# Designing a minibinder for a sigma-70 family RNA polymerase sigma factor

The target is a sigma-70 family RNA polymerase sigma factor, or possibly one domain of it.

Target sequence: MAHEQPVDAAGFDAAVHAESGRLFAVAYSILRDVQEAEDAVQDTMEQAWHSWGALRDPSKRGAWLRQICVRRAIRSRRRLLPRLWLAESGTVQGQPASDPDPDLDRGYRRLTPQQRAVVTLHYEYGYTLDECASLIGCQPGTARSHLARALASLRKELNYG

Starting minibinder: PNRFKKVLGEEEYEELSKFAKEALENDDYDALPKYMRKAKSPEEAKNFLYLIIYVAIQYFPDE

Here is the predicted structure of the unmutated complex.
């Protein structure tokens, strides 16, 4: 039977409205697919709603939503199941629209989801590596390893591309 | 090589490159989000991120 919510639905709606754009941007940076990013944000909202009553500190709601979203985006393995839109891949190694550096974009897409998450969280959003580790759910040394491997991989793409 | 300059324009390219270099040299993690707020679209934010990564790779090769 449905799990009834506490009365703070307005607080949830406000937090979602305040964060939804940022959640999508983070998910998209990790997943590089609009539909997958939208799905991750939707899953984030659903999970957050079920746990909303446990979070009493309004100042931490945004960070909490971002943590859920990052972990959902990283775990989005269900994408392998459905779609091979097939052939959307089959033909052209055509560029995504409006890419200032196709080699860097290709390299970025070849990173693991964890590597993309650390690069995005650290450089775009300014989280320290310890904070990145907390958001992703790994040890700080692991987050540093993800960043180092990501930069090495991207350097290889630019230097040989 | 300077596709970022073409996409961003000369002033924005130089401004962002300077901010990125200074932020990375000083471990100033708050500086980058301030500049990212100037992005008006997810695509522009991606371009800014890519330039920041490019600077990190070019100026800090042992990272």
């Amino acid at each position: 039977m449905a799990h009834e919510q506490p009365v703070d639905a307005a607080g949830f709606d406000a937090a979602v409205h305040a964060e939804s754009g940022r959640l999508f941007a983070v998910a998209y940076s990790i997943l590089r697919d609009v539909q997958e990013a939208e799905d991750a944000v939707q899953d984030t909202m659903e999970q957050a709603w079920h746990s909303w009553g446990a979070l009493r500190d309004p100042s931490k709601r945004g960070a909490w939503l971002r943590q859920i979203c990052v972990r959902r985006a990283i775990r989005s393995r269900r994408r392998l199941l459905p779609r091979l839109w097939l052939a959307e891949s089959g033909t052209v190694q055509g560029q995504p629209a409006s890419d200032p550096d196709p080699d860097l974009d290709r390299g970025y897409r070849r990173l693991t989801p964890q590597q993309r998450a650390v690069v995005t969280l650290h450089y775009e959003y300014g989280y320290t590596l310890d904070e990145c580790a907390s958001l992703i759910g790994c040890q700080p040394g692991t987050a540093r390893s993800h960043l180092a491997r990501a930069l090495a991989s991207l350097r290889k793409e630019l230097n040989y591309g | 090589p300077n596709r970022f300059k073409k996409v961003l324009g000369e002033e924005e390219y130089e401004e962002l490159s300077k901010f990125a270099k200074e932020a990375l040299e000083n471990d100033d993690y708050d500086a980058l989000p301030k500049y990212m707020r100037k992005a008006k679209s997810p695509e522009e934010a991606k371009n800014f991120l890519y330039l920041i990564i490019y600077v990190a790779i070019q100026y800090f090769p042992d990272e």

All structures and outcomes here were predicted by computer and judged at the binding interface, rather than measured.

## Step 1: F4W/P33I/K46L/F60L

Once F4W/P33I/K46L/F60L was made, the binder was predicted to grip the target more loosely than the starting design, which remained the running best. Binder F4 had rested against target P100 and D101, P33 against Y125 and G126, and K46 beside the like-charged R32, while F60 grazed R155. The variant could not be placed reliably on the target, so its contacts were unknown and no single replacement could be blamed.

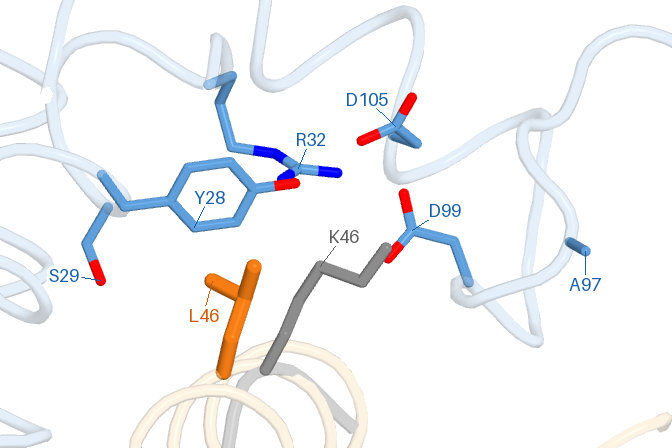
K46L near target Y28, S29 and R32, with the old side chain gray, the new one orange and target residues blue. Dashes in these pictures mark polar contacts in a single prediction; some don't hold up in repeat predictions, and the text doesn't count them.

## Step 2: Y29T/K46Q/Y50H/Y54D

Calculations indicated that Y29T/K46Q/Y50H/Y54D disfavored complex formation, and it was dropped. Binder Y29, in a loop, had touched target H122 and G126. In the binder's fourth helix, Y50 had lain against L104, D105 and Y108 and hydrogen-bonded to R32 and D105, while Y54 skimmed L158. Replacing three tyrosines with smaller polar residues may have removed too much nonpolar surface, but the variant's position was too uncertain to tell.

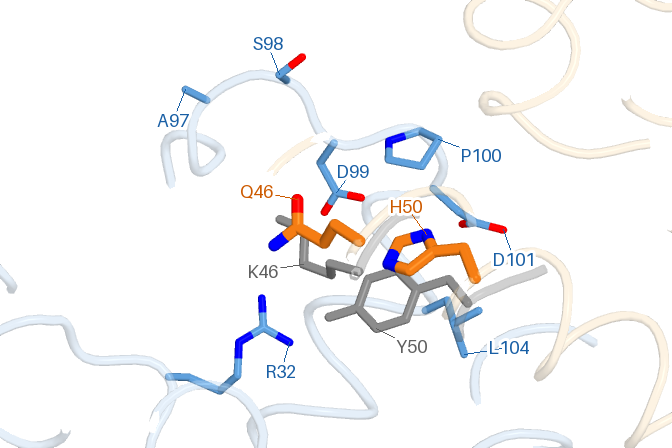
Y50H and K46Q near target R32, P100 and L104, with the variant laid onto the earlier design's pose.

## Step 3: N2P

With N2P, predicted binding stayed put. Neither asparagine nor proline made lasting contact with the target from this loop at the binder's N-terminus. A hydrogen bond appeared elsewhere, between binder E43 and target S98, without a clear benefit, and the starting design was kept.

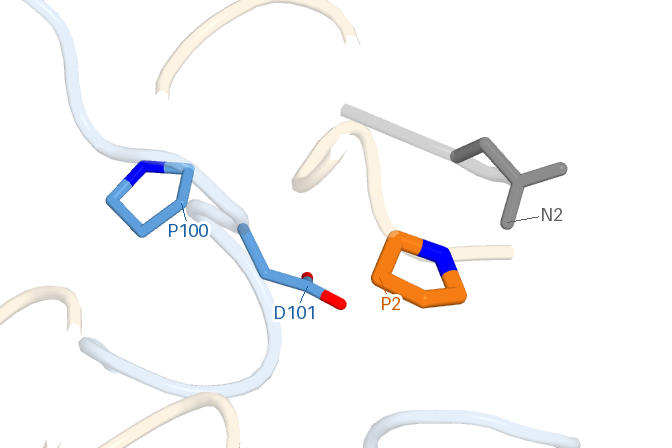
N2P near target P100 and D101, with the old binder laid onto the new pose.

## Step 4: A45I/I57V

Once A45I/I57V was in the sequence, predicted affinity was lower, and the pair was discarded. Both sites lay in the binder's fourth helix. A45 had only brushed target E124, whereas I57 nestled against L154, R155 and L158, with a backbone hydrogen bond to R155. Valine might have underfilled that patch, or isoleucine crowded the glutamate, but no dependable model of the complex emerged.

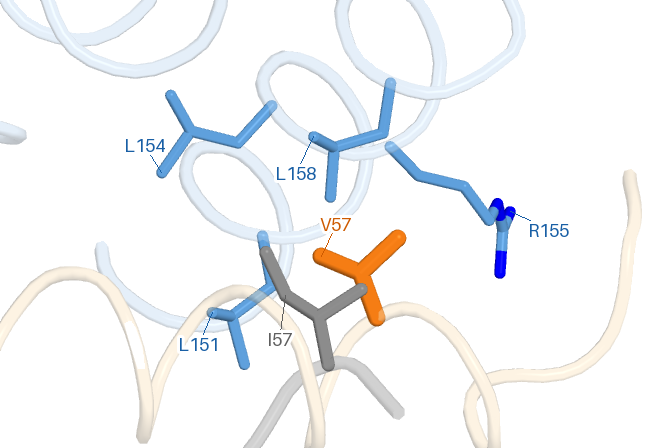
I57V beside target L151, L154, R155 and L158.

## Step 5: D30T/K46Q

With the running best as the baseline, D30T/K46Q raised predicted affinity and was carried forward. Binder Q46 still lay against target R32, now without lysine's positive charge, and added a hydrogen bond to S29. In the loop, T30 grazed G126, where aspartate had made no steady contact. Binder Y29 also picked up target Y123, while L24 lost Y123 and L49 lost E124.

Relief of charge repulsion was a plausible reason, although neither replacement was tested alone. K46Q had also been part of step 2, showing how little a group's result can say about one member.

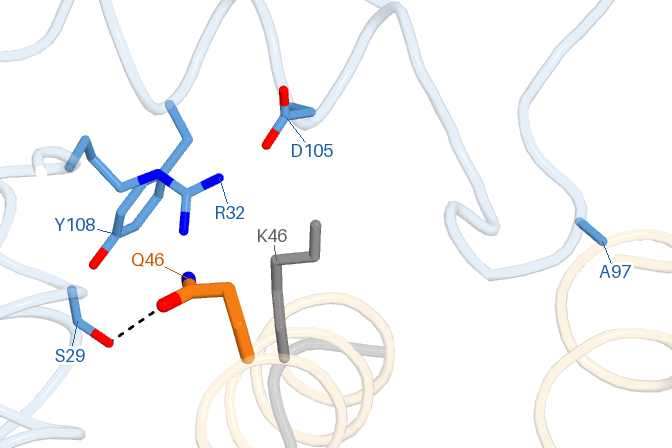
K46Q among target S29, R32, D105 and Y108.

## Step 6: M36K

With M36K in place, modelled binding was weaker than for the running best, so methionine stayed. From the binder's third helix, M36 had leaned on target E124. Lysine kept that contact, formed a salt bridge with E124 and hydrogen-bonded to Y125. These gains did not explain the outcome. Perhaps shedding water from a charged side chain cost more than the new bonds repaid.

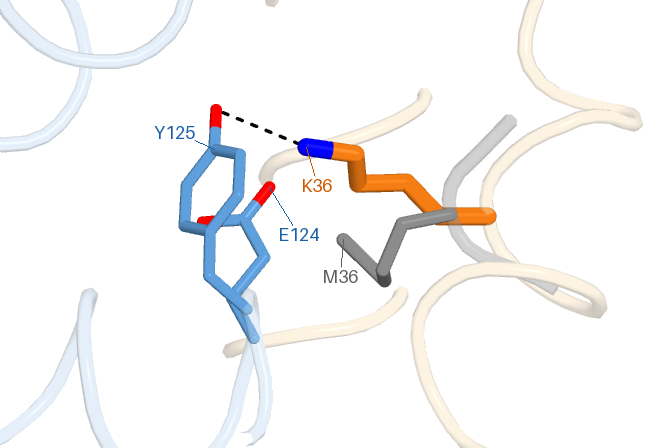
M36K beside target E124 and Y125.

## Step 7: I53M/D62E

Once I53M/D62E was made, the binder was expected to hold the target more loosely, and both replacements were dropped. Binder M53 kept isoleucine's contacts with target Y108, V119 and L154 and added Y123. Near the C-terminus, E62 formed a salt bridge with R155, which aspartate had only skimmed.

Elsewhere, binder F4 and Y50 gained nonpolar contacts, but Y29 lost target G126, L49 lost T120, and Y50 lost its hydrogen bond to R32. The replacements may have unsettled their neighbors' fit.

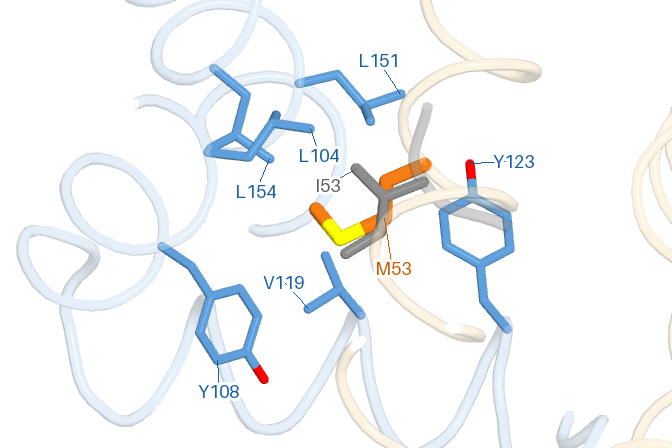
I53M among target Y108, V119, Y123 and L154.

## Step 8: V7P/R37A/L49I/D62A

Calculations indicated that V7P/R37A/L49I/D62A strongly disfavored complex formation, and the running best stood. Binder V7 had touched target P100, and L49 had sat against Y108, V119 and T120. R37 had been near the like-charged R22, and D62 at the fringe of R155. Proline could have disrupted the binder's first helix, and isoleucine's branching could have spoiled the fit at 49. Without a trustworthy placement, both remained guesses.

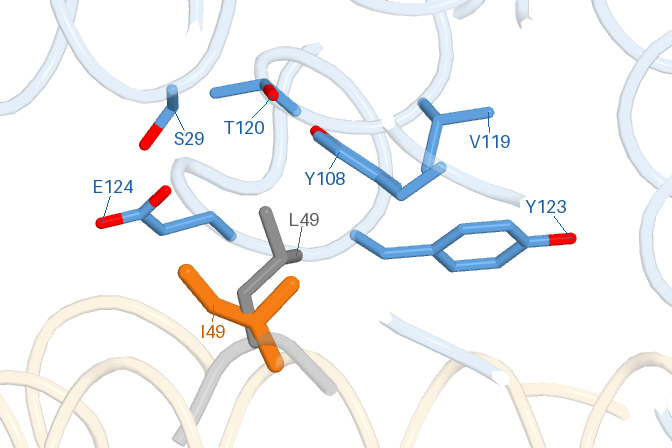
L49I among target Y108, V119, T120 and Y123.

## Step 9: P42R/L49T/Y50R

For P42R/L49T/Y50R, predicted binding went down sharply, and none of it was kept. All three sites, in the binder's fourth helix, had met hydrophobic target residues: P42 touched F24, L49 touched Y108 and V119, and Y50 touched L104 and Y108. The variant's position was unresolved, but polar and charged side chains probably suited these surfaces poorly. The arginines could also have been repelled by target R32.

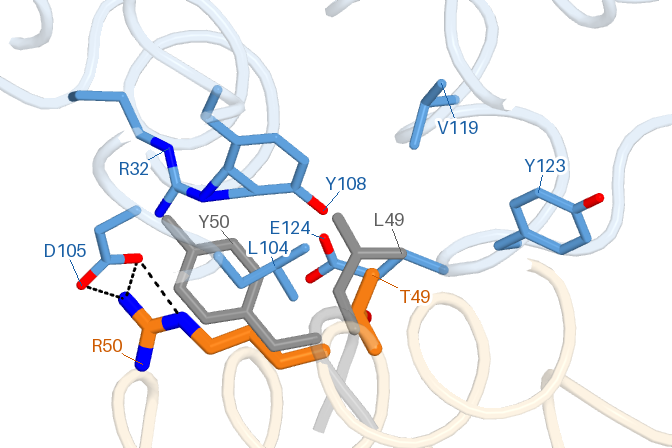
Y50R and L49T near target R32, L104, D105, Y108 and V119.

## Step 10: L49F

Once L49F was in the sequence, computed affinity was lower, so leucine stayed. Phenylalanine retained the contacts with target Y108, V119 and T120 and reached E124. Binder L24 regained target Y123, but P42 lost F24 and Q46 lost its hydrogen bond to S29. The bulkier ring may have nudged the start of the fourth helix away, suggesting that shape mattered here as well as hydrophobicity.

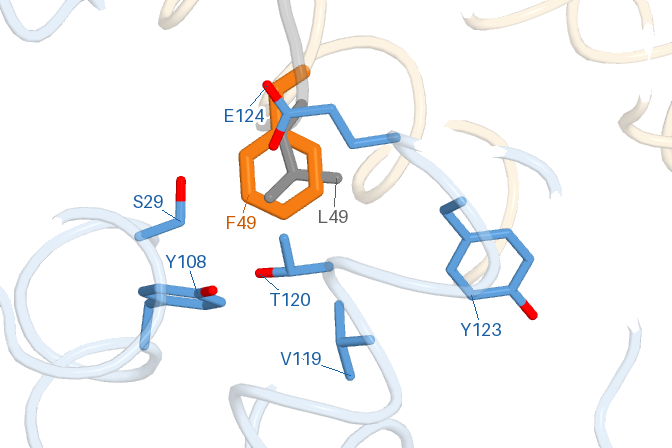
L49F among target Y108, V119, T120 and E124.

## Step 11: Y29D/Q46Y

Against the running best, Y29D/Q46Y greatly lowered predicted affinity and was set aside. Binder Y29 had spread across target H122, Y123 and G126, while Q46 had touched R32 and hydrogen-bonded to S29. Aspartate could hardly cover the same surface as a tyrosine, and a ring at 46 may have been too bulky. No reliable arrangement was found to support either explanation.

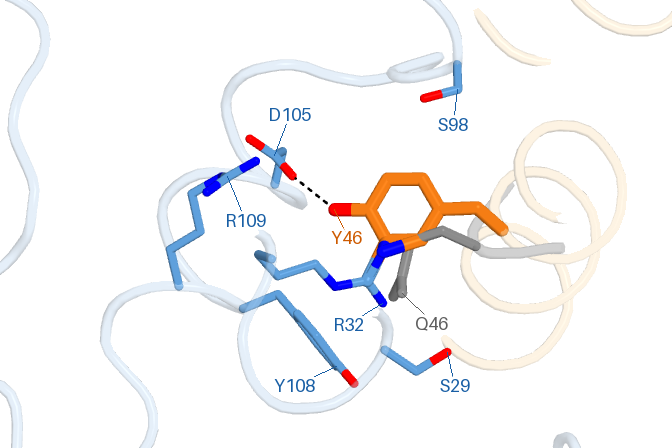
Q46Y near target S29, R32, D105 and Y108.

## Step 12: M36F

With M36F in place, predicted binding was stronger, and this became the running best. Binder F36 lay against target E124, as methionine had, while L49 lost its contact with T120. The contacts alone did not account for the gain. A flat, relatively rigid ring may have covered the nonpolar stem of E124 better. Together with M36K, this suggested that position 36 preferred a hydrophobic side chain despite facing an acid.

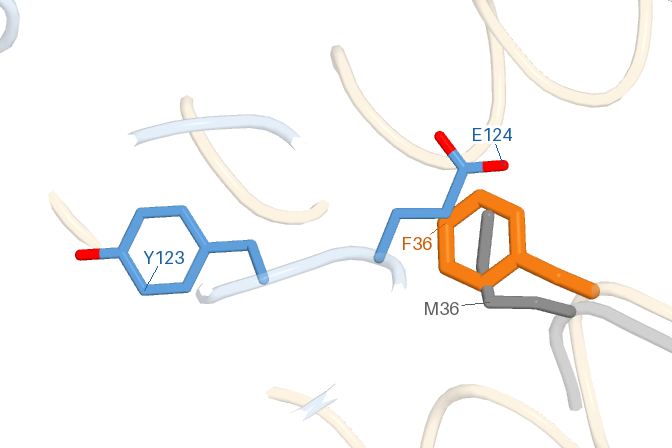
M36F beside target Y123 and E124.

## Step 13: R3N/A45R/N47D/P61D

Once R3N/A45R/N47D/P61D was made, the binder was predicted to grip more tightly, and all four replacements were adopted. Binder N3 kept arginine's contact with target P100 and added a hydrogen bond between their backbones, while D47 sat closer against P100 than asparagine had. In the fourth helix, R45 formed a salt bridge with target E124, and D61 formed one with R155. Alanine and proline had only grazed those partners. Complementary charges plausibly helped, though the credit belonged to the whole group.

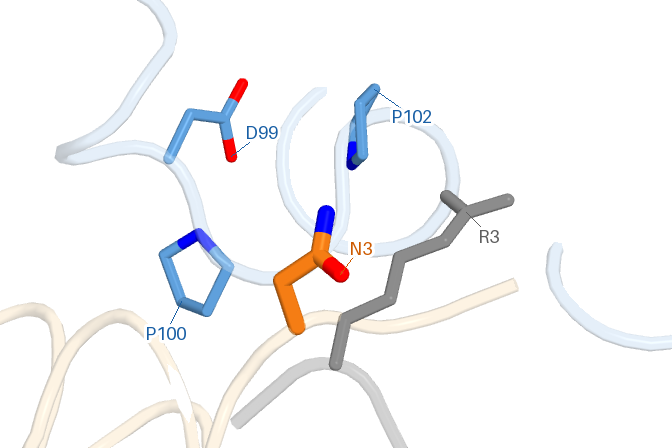
R3N near target D99, P100 and P102.

## Step 14: N2T

Calculations indicated that N2T was neutral toward complex formation, and it was not kept. Binder N2 by now rested against target D101, and threonine made a hydrogen bond to that residue instead. At an exposed chain end, such a bond may have been worth little more than one to water.

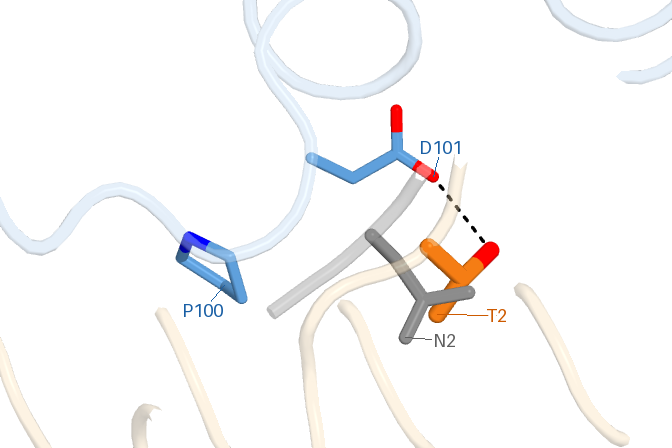
N2T beside target P100 and D101.

## Step 15: Y50M

For Y50M, predicted binding held level, and tyrosine was retained. Methionine preserved the contacts with target L104 and Y108 but gave up D105, including the hydrogen bond. Binder I53 also gained contact with L104. Hydrophobic coverage therefore seemed to be the main job of position 50, with the hydroxyl dispensable.

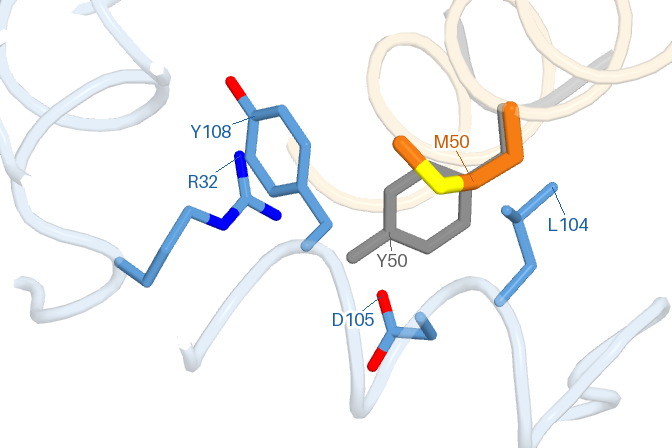
Y50M among target R32, L104, D105 and Y108.

## Step 16: N2P/E12N/P42L

Once N2P/E12N/P42L was in the sequence, predicted affinity was higher, making this the running best. Binder P42 had by then been touching only target Y28, whereas L42 reached across F24, A25 and Y28. P2 only brushed D101 and L158, and position 12 had no steady contact before or after. Binder E43 also gained a salt bridge with target R32, R45 settled against E124, and Y29 regained G126.

Leucine's wider hydrophobic reach was the likeliest contributor, since N2P had been neutral in an earlier design, but P42L was never isolated.

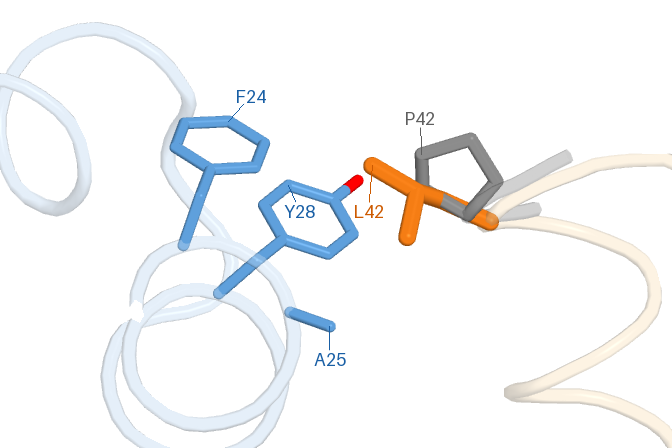
P42L beside target F24, A25 and Y28.

## Step 17: P33L/L49E

Relative to the running best, P33L/L49E lowered predicted affinity by a wide margin and was rejected. Binder P33, in the third helix, had fitted against target Y125 and G126, and L49 against Y108. Glutamate would have brought a negative charge onto a largely hydrophobic surface near target E124, and leucine might have crowded the site at 33. The variant could not be positioned with confidence, leaving both possibilities open.

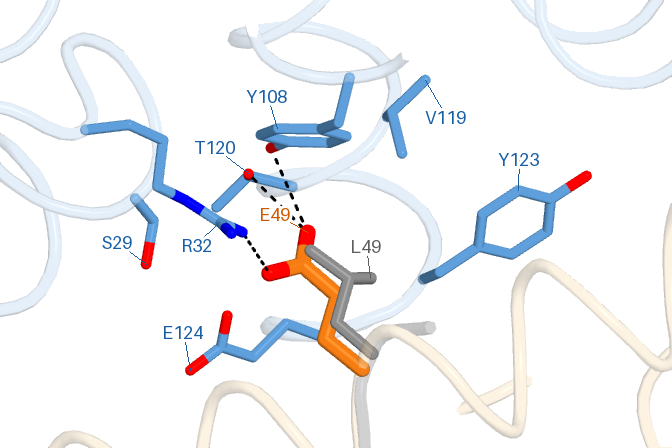
L49E among target Y108, V119, Y123 and E124.

## The final design

The best design overall came from step 16 and carried N2P/R3N/E12N/D30T/M36F/P42L/A45R/K46Q/N47D/P61D. It was predicted to bind far better than the start, with a confidently modelled interface.

Final sequence: PPNFKKVLGEENYEELSKFAKEALENDDYTALPKYFRKAKSLEERQDFLYLIIYVAIQYFDDE

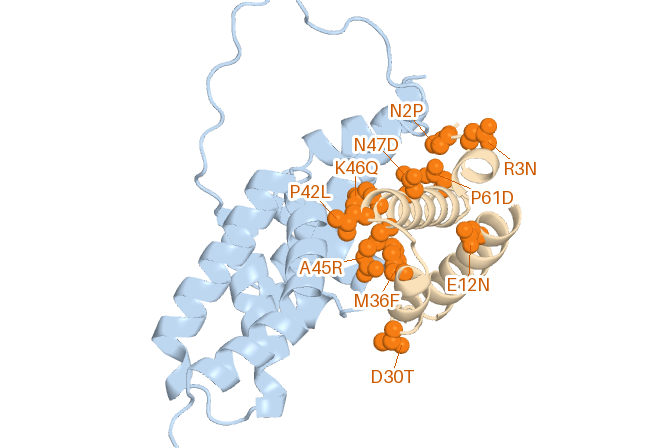
The whole final complex, with the target pale blue, the binder pale orange and side chains that differ from the start as orange spheres.

## What this target wants from a binder

The predictions favored a hydrophobic face on the binder's fourth helix. L49, Y50, I52, I53, A56 and I57 covered target L104, Y108, V119, Y123, L154 and L158, with Y54 and F60 extending the face along L158 and L151. Position 49 did best with leucine, while 50 accepted tyrosine or methionine. Nearby, the favored design placed L42 against target F24, A25 and Y28, F36 against E124, and Y29 and P33 along the stretch from H122 to G126. Binder F4 and V7 added contacts with L104 and P100.

Around that core, the predictions favored matched charges: binder R45 with target E124, D61 with R155, and E43 with R32, plus a neutral Q46 beside R32. These features arose in groups of replacements, so their separate worth remained uncertain.

The predictions argued against lysine at 36 and phenylalanine at 49. Less directly, they warned against polar or charged residues at 49, histidine or arginine at 50, and small polar residues at 29. Extra hydrogen bonds and salt bridges did not reliably improve predicted binding, and appeared most useful when the hydrophobic fit was preserved.